# Nanobody replacements against a DUF4936 family protein

The target is a DUF4936 family protein from Bacillales.

Target sequence: MLTVFIEYKLDTEKRSHALRLLTSMAGRMEAMGAHQYRLMEGLDQPGLFVETFEVETVQIYEEIKANRLADQDFCDCISGGAAKLHVWAFRPA

Starting nanobody, numbered sequentially: EVQLVESGGGLVQPGGSLRLSCAASGFTFSVSLMSWVRQAPGKGLEWVATIYPRGGTTDYVDSVKGRFTISRDNAKKSLYLQMNSLRAEDTAVYYCAKGVFNKDQFLSRGQGTLVTVSS

A model of the two together, with the target as the first chain:
């Protein structure tokens, strides 16, 4: 089981649009094989968001990463665009 | 490498139906997001539909909603498009694509299958 971490800062002017897109994100990630999806905003950093979830395989992680980086509608809401959508996976230590 | 082979195109009258198939190989189909795209004569590519790996989640371009149904069989590594109530404007080469969510950016597609809707 891998833990996936997705981190970005939303463009202030596009926050409302991004939050509307995020209302379906848990279902989208589950449809790609994610479990225990959580969306969080920085306590001391307004506009900084973290999504976390678990996936069973590297292949699922790689497909989710490719899907998220190519999602232009969502990435256009990120300050700095897709280049600032940070996606990592971690295995238990 | 990724191979996608479309079939099932042909000539059909307006109001008719066709079912397109796509045989996939060279990648892990069961975890991949899959799409149909089409290209009408003299036009650019248009996204038609997308299906998520867990096949209960789909999305369609507005012009085909209620008429077309995308489906997949992960065991057979196959993608399908059921096209009902066909119209002349549905005439195009239809491509199976292993794609990202962005409907204008697809990583791999097949050679396509021609659908002609004509009286």
């Amino acid at each position: 089981m891998l833990t996936v971490f997705i981190e970005y800062k939303l463009d202030t002017e596009k926050r409302s649009h991004a939050l509307r897109l995020l209302t379906s994100m848990a279902g989208r990630m589950e449809a790609m094989g994610a479990h225990q999806y959580r969306l969080m905003e920085g306590l001391d950093q307004p506009g900084l968001f973290v999504e976390t979830f678990e996936v069973e395989t590297v292949q699922i992680y790689e497909e989710i990463k490719a899907n998220r980086l190519a999602d232009q509608d969502f990435c256009d809401c990120i300050s700095g665009g897709a280049a600032k959508l940070h996606v990592w996976a971690f295995r238990p230590a | 490498e990724v191979q996608l082979v479309e079939s099932g195109g042909g000539l059909v009258q307006p109001g008719g139906s066709l079912r397109l198939s796509c045989a996939a190989s060279g990648f892990t189909f069961s975890v991949s997001l899959m799409s149909w795209v089409r290209q009408a004569p003299g036009k650019g590519l248009e996204w038609v539909a997308t299906i998520y790996p867990r096949g209960g989640t789909t999305d369609y371009v507005d012009s085909v909603k209620g008429r077309f149904t995308i489906s997949r069989d992960n065991a057979k590594k196959s993608l399908y498009l059921q096209m009902n109530s066909l119209r002349a404007e549905d005439t195009a080469v239809y491509y199976c694509a292993k794609g990202v969510f962005n409907k204008d950016q697809f990583l791999s597609r097949g050679q396509g299958t021609l659908v002609t809707v004509s009286s």

All structures and binding outcomes here are computational predictions, not measurements.

## 1. P53N

With P53N, in the binder's CDR2, the modelled interface deteriorates sharply against the starting design. Pro53 rests on target Met32, whereas the asparagine candidate cannot be placed reliably. Proline probably supplies both a nonpolar contact and a restraint on the loop's shape.

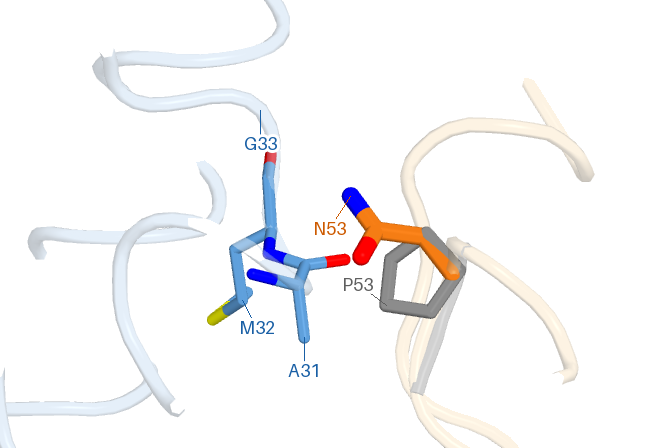
P53N overlaid on the earlier pose, with the old side chain gray, the new one orange, and target Ala31, Met32 and Gly33 blue. Dashes in these pictures mark polar contacts in a single prediction; some don't hold up in repeat predictions, and the text doesn't count them.

## 2. S32K + Y52W

S32K + Y52W gives a large predicted loss. Binder Ser32, in CDR1, only grazes target Glu63, while Tyr52, in CDR2, hydrogen-bonds to target Arg28 and lies against Arg28, Ala31 and Met32. No dependable binding mode emerges for the candidate. Either larger side chain could crowd the interface, but the pair cannot tell us which.

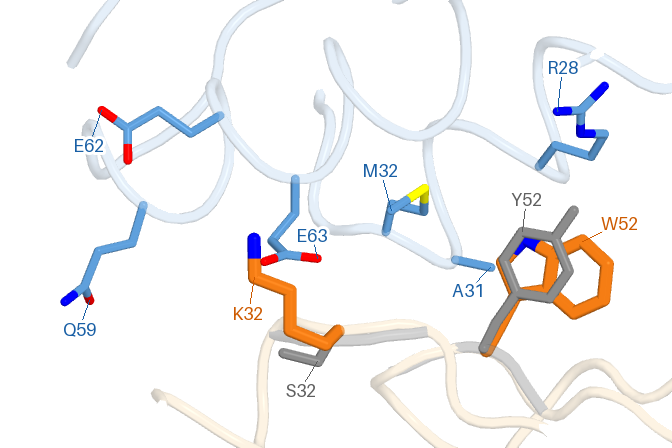
S32K + Y52W on the earlier pose, near target Arg28, Ala31, Met32 and Glu63.

## 3. F101S

F101S leaves the modelled interface essentially unchanged. Neither phenylalanine nor serine at this CDR3 position touches the target consistently, which probably explains why the ring is dispensable in this background. The starting design remains the current lead.

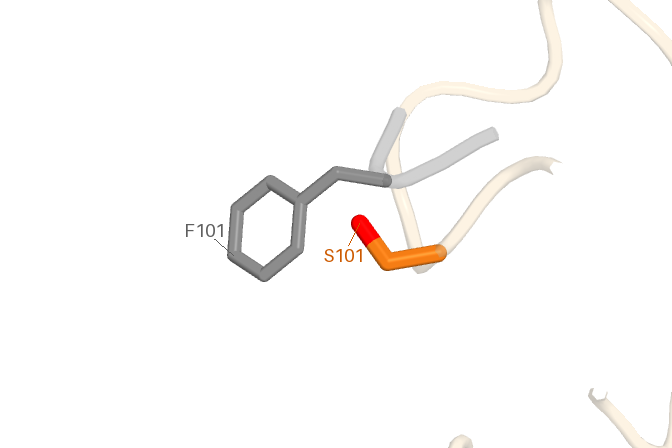
F101S, with the old binder laid onto the new pose and no target residue close enough to draw.

## 4. T57F + N102S

T57F + N102S is predicted to be about neutral and is not kept. In CDR2, Phe57 extends threonine's contact with target Ala31 to Gly27 and Arg28. In CDR3, Ser102 merely brushes target Ala70 and Gln72, giving up asparagine's hydrogen bonds to the Ala70 backbone and to Gln72. A gain and a loss may cancel, or both may be unimportant.

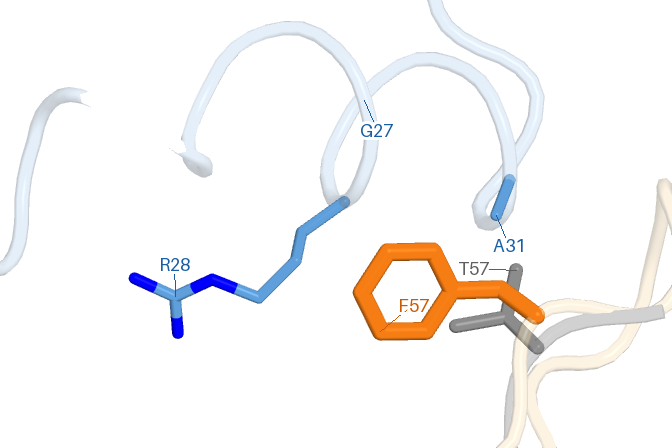
T57F beside target Gly27, Arg28 and Ala31.

## 5. Y52E

Y52E brings a large predicted loss. A glutamate might seem a natural partner for target Arg28, but this candidate has no trustworthy pose. The likely reason is that a short, charged side chain cannot replace the tyrosine ring over target Ala31 and Met32.

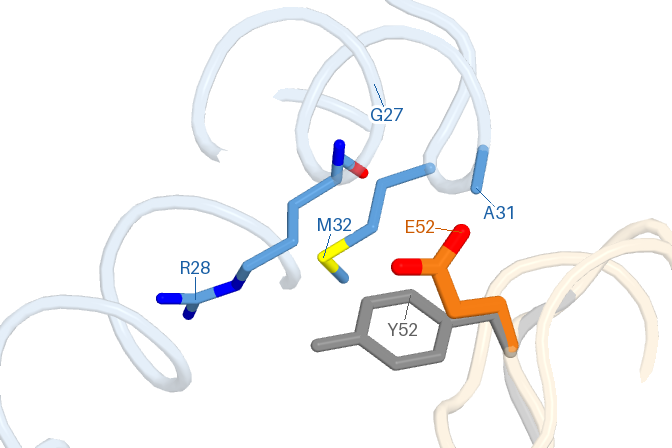
Y52E on the earlier pose, with target Gly27, Arg28, Ala31 and Met32.

## 6. G55K

With G55K the modelled interface improves, and this candidate becomes the current lead. Gly55 in CDR2 has no persistent contact, whereas lysine lies against target Glu30 and forms a salt bridge with it. The long, positive side chain appears to recruit an acidic residue that glycine cannot reach.

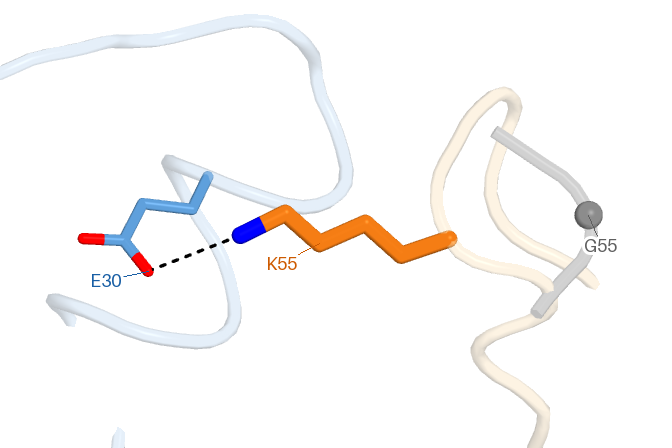
G55K and target Glu30, with the old binder laid onto the new pose.

## 7. T28Y + F101E

T28Y + F101E makes the modelled interface deteriorate markedly. In CDR1, Tyr28 settles against target Gln59, which threonine only skims. Binder Phe101 is engaged in the current lead, unlike at the start: it contacts target Arg28, Met29, Met32 and Asn67, with a backbone hydrogen bond to Asn67. Glu101 retains only Arg28, through a salt bridge.

Binder Val31, Tyr52 and Lys55 also lose their packing against target Glu63, Arg28 and Glu30, respectively. Putting a charge where a ring meets two methionines is a plausible cause, though neither replacement is tested alone.

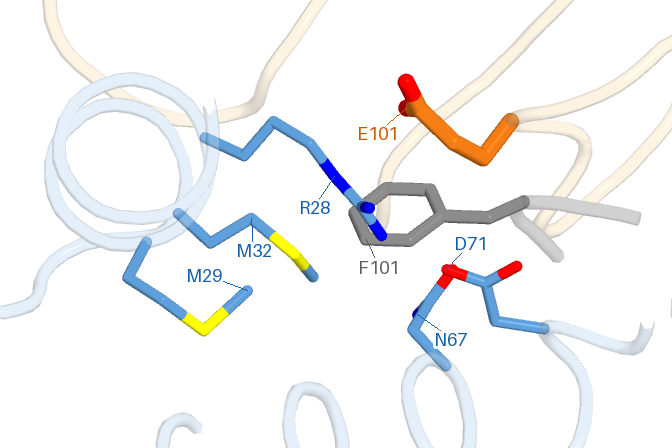
F101E with target Arg28, Met29, Met32, Asn67 and Asp71.

## 8. T28N + T57R

T28N + T57R yields a large predicted gain, and both replacements join Lys55 in the current lead. Binder Asn28, like threonine, scarcely reaches target Gln59. Arg57 keeps the contact with target Ala31 and adds Arg28, presumably using its length, since the two charges are alike.

Nearby, binder Tyr52 regains its hydrogen bond to target Arg28, and Lys55 picks up target Ala31. The new contacts cluster in CDR2, but the gain belongs to the pair.

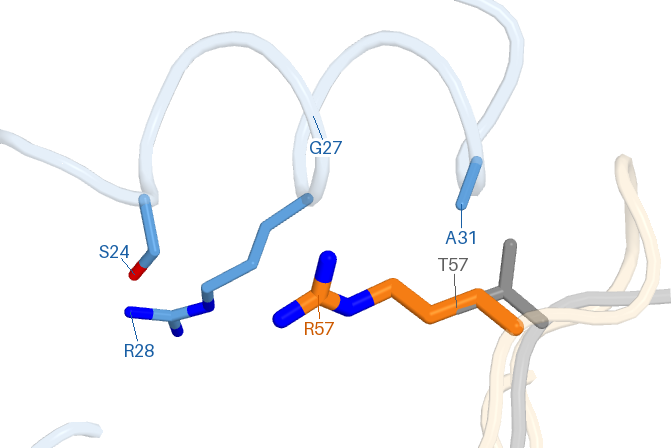
T57R alongside target Ser24, Gly27, Arg28 and Ala31.

## 9. N28T + P53Y

A large predicted loss follows N28T + P53Y. In the current lead, Asn28 is marginal at target Gln59 and Pro53 sits on target Ala31 and Met32; the candidate finds no convincing pose. Earlier leads accommodate Thr28, and P53N alone is damaging, so suspicion falls on removing the proline.

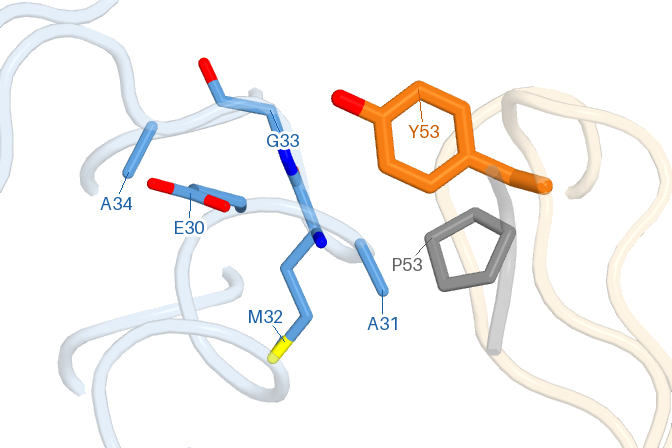
P53Y against the target stretch from Glu30 to Ala34.

## 10. N102D

The modelled interface deteriorates with N102D. Binder Asn102 hydrogen-bonds to the backbone of target Ala70, while aspartate only grazes target Asp73, and binder Val100 loses Ala70 as well. Aspartate lacks the amide's hydrogen-bond donor, and its charge may be unwelcome on this acidic stretch.

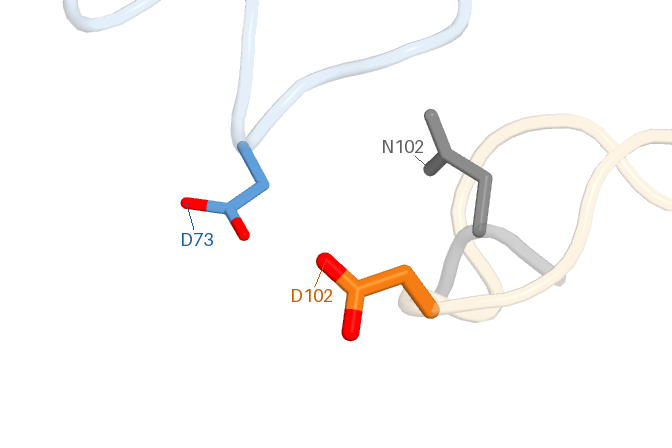
N102D and target Asp73, with the old binder laid onto the new pose.

## 11. N28F + Y52T

N28F + Y52T produces a large predicted loss. With no reliable pose, the new contacts are unknown. Binder Asn28 has little hold on target Gln59, whereas Tyr52 covers target Arg28, Ala31 and Met32 and hydrogen-bonds to Arg28. Threonine is probably too short for that job, although Phe28 may contribute to the loss.

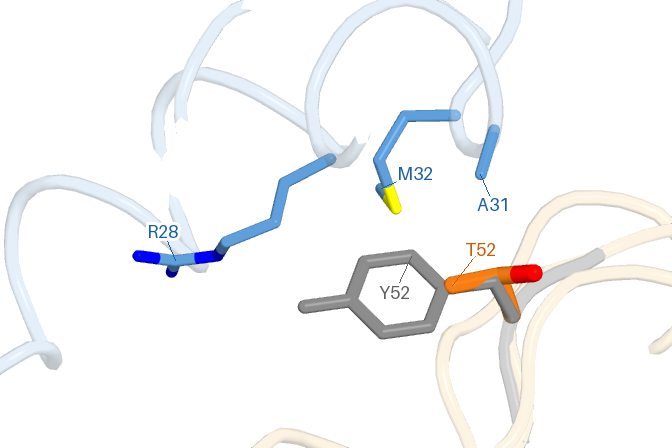
Y52T on the earlier pose, facing target Arg28, Ala31 and Met32.

## 12. L33H

With L33H the modelled interface deteriorates severely. Leu33 in CDR1 leans on target Met32 in the current lead, and the histidine candidate's placement is uncertain. A flat, polar imidazole seems a poor substitute for an aliphatic side chain beside methionine.

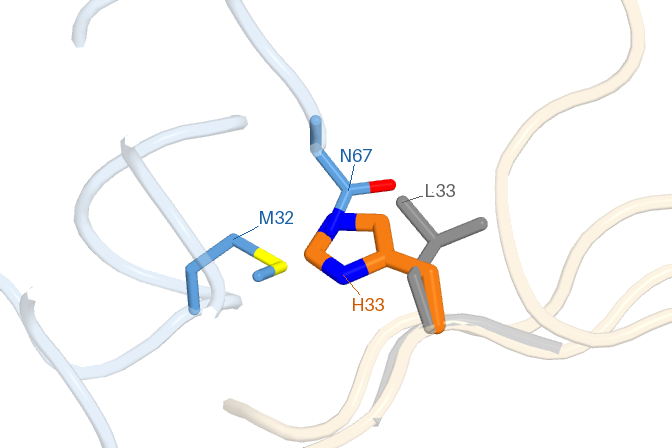
L33H on the earlier pose, with target Met32 and Asn67.

## 13. V100N

V100N gives a predicted gain and is carried into the current lead. Both valine and asparagine at this CDR3 position touch target Ala70. The difference appears next door, where binder Phe101 gains packing on target Met29 and Met32 and a backbone hydrogen bond to Asn67.

Hydrogen bonds from binder Tyr52 to target Arg28 and from binder Asn102 to target Ala70 disappear. Asparagine may favor a loop conformation that seats the phenylalanine well enough to outweigh them.

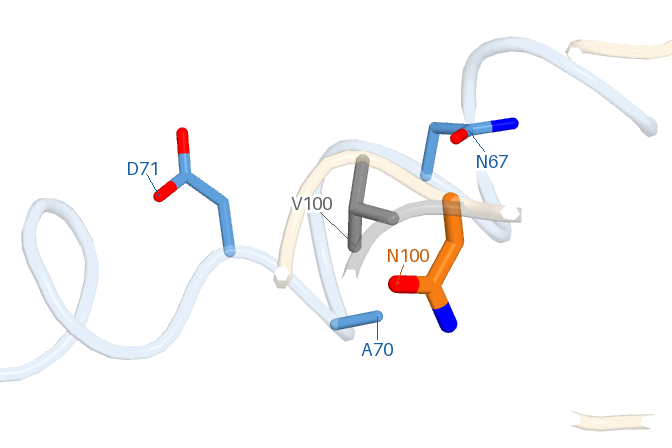
V100N near target Asn67, Ala70 and Asp71.

## 14. N100W

N100W results in a predicted loss. Tryptophan reaches beyond target Ala70 to Arg28, Asn67 and Asp71, but binder Phe101 loses both methionines and its backbone hydrogen bond to target Asn67. The indole seems to make its contacts at the expense of more useful ones.

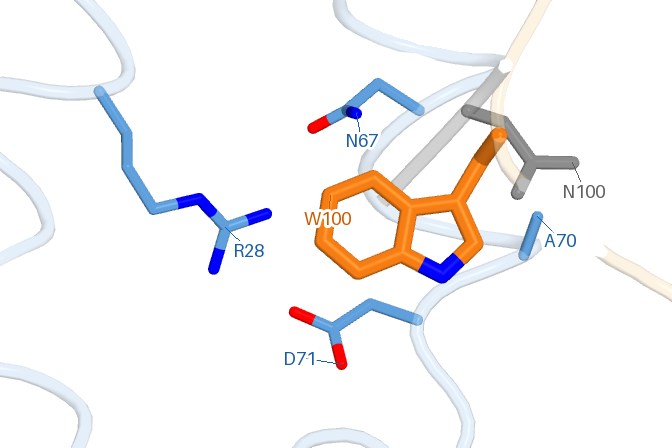
N100W with target Arg28, Asn67, Ala70 and Asp71.

## 15. K103G

K103G causes the modelled interface to deteriorate. Neither residue at this CDR3 position holds a stable target contact, so direct interactions do not explain it. However, binder Asn100 leaves target Ala70, and Phe101 leaves target Met29 and Met32, suggesting that glycine loosens the loop.

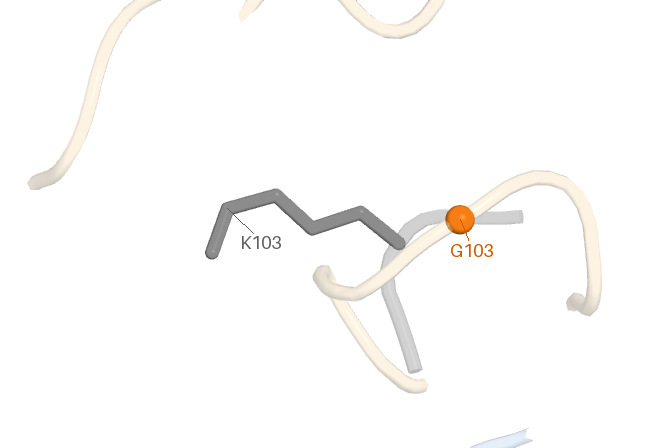
K103G, with the old binder laid onto the new pose and no target residue within drawing range.

## 16. S32K

S32K on its own brings a large predicted loss. Binder Ser32 sits just within reach of target Glu63, so a salt bridge looks possible, yet the lysine candidate has no well-defined pose. There may be too little room for a long side chain.

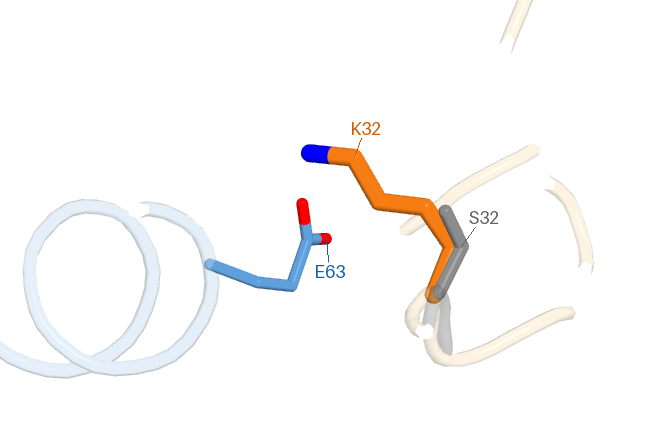
S32K on the earlier pose, beside target Glu63.

## 17. S32N + F101Y

With S32N + F101Y the modelled interface deteriorates sharply. Binder Asn32 grazes target Glu63 much as serine does. Tyr101 has no lasting contact, whereas Phe101 lies among target Met29, Met32, Asn67, Arg68 and Asp71.

Binder Lys98 also loses its salt bridge to target Glu63, although Asn28 gains a hydrogen bond to target Gln59. The added hydroxyl may fit poorly near the methionines, or Asn32 may disturb Lys98; the effects are not separated.

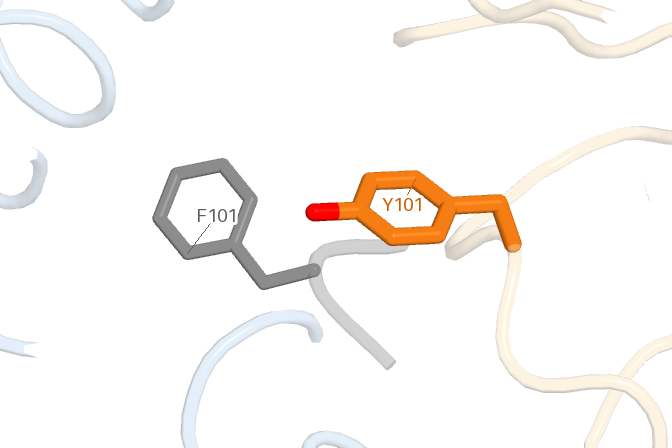
F101Y, with the old binder laid onto the new pose and no target residue near enough to show.

## The final design and what the target favors

The best design carries T28N + G55K + T57R + V100N, a large predicted gain over the start, with a confidently modelled interface.

Final sequence: EVQLVESGGGLVQPGGSLRLSCAASGFNFSVSLMSWVRQAPGKGLEWVATIYPRKGRTDYVDSVKGRFTISRDNAKKSLYLQMNSLRAEDTAVYYCAKGNFNKDQFLSRGQGTLVTVSS

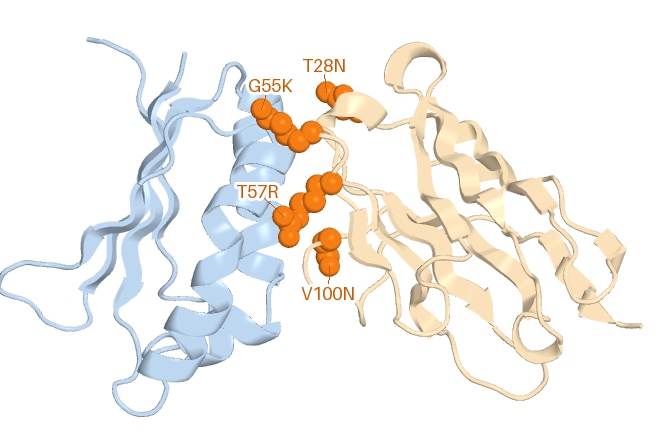
The final complex, with the target pale blue, the binder pale orange, and side chains that differ from the start as orange spheres.

The predictions favor a nonpolar cluster around target Met32, built from binder Leu33, Tyr52, Pro53 and Phe101. In CDR2, Arg54 adds a backbone-to-backbone hydrogen bond with target Ala31. Long basic side chains suit the neighboring positions: Lys55 against target Glu30, and Arg57, tested only together with Asn28, against target Arg28 and Ala31.

At target Glu63, the favored arrangement has binder Val31 packing and Lys98 forming a salt bridge, with Ser32 left small. CDR3 does best with Asn100, Asn102 and Lys103 around Phe101, apparently presenting its ring to target Met29 and Met32.

The predictions argue against making the nonpolar cluster more polar, and against lysine at binder position 32, tryptophan at 100, aspartate at 102 or glycine at 103. A new contact or a tempting charge pair appears to offer little if it disturbs the packing around the target's methionines.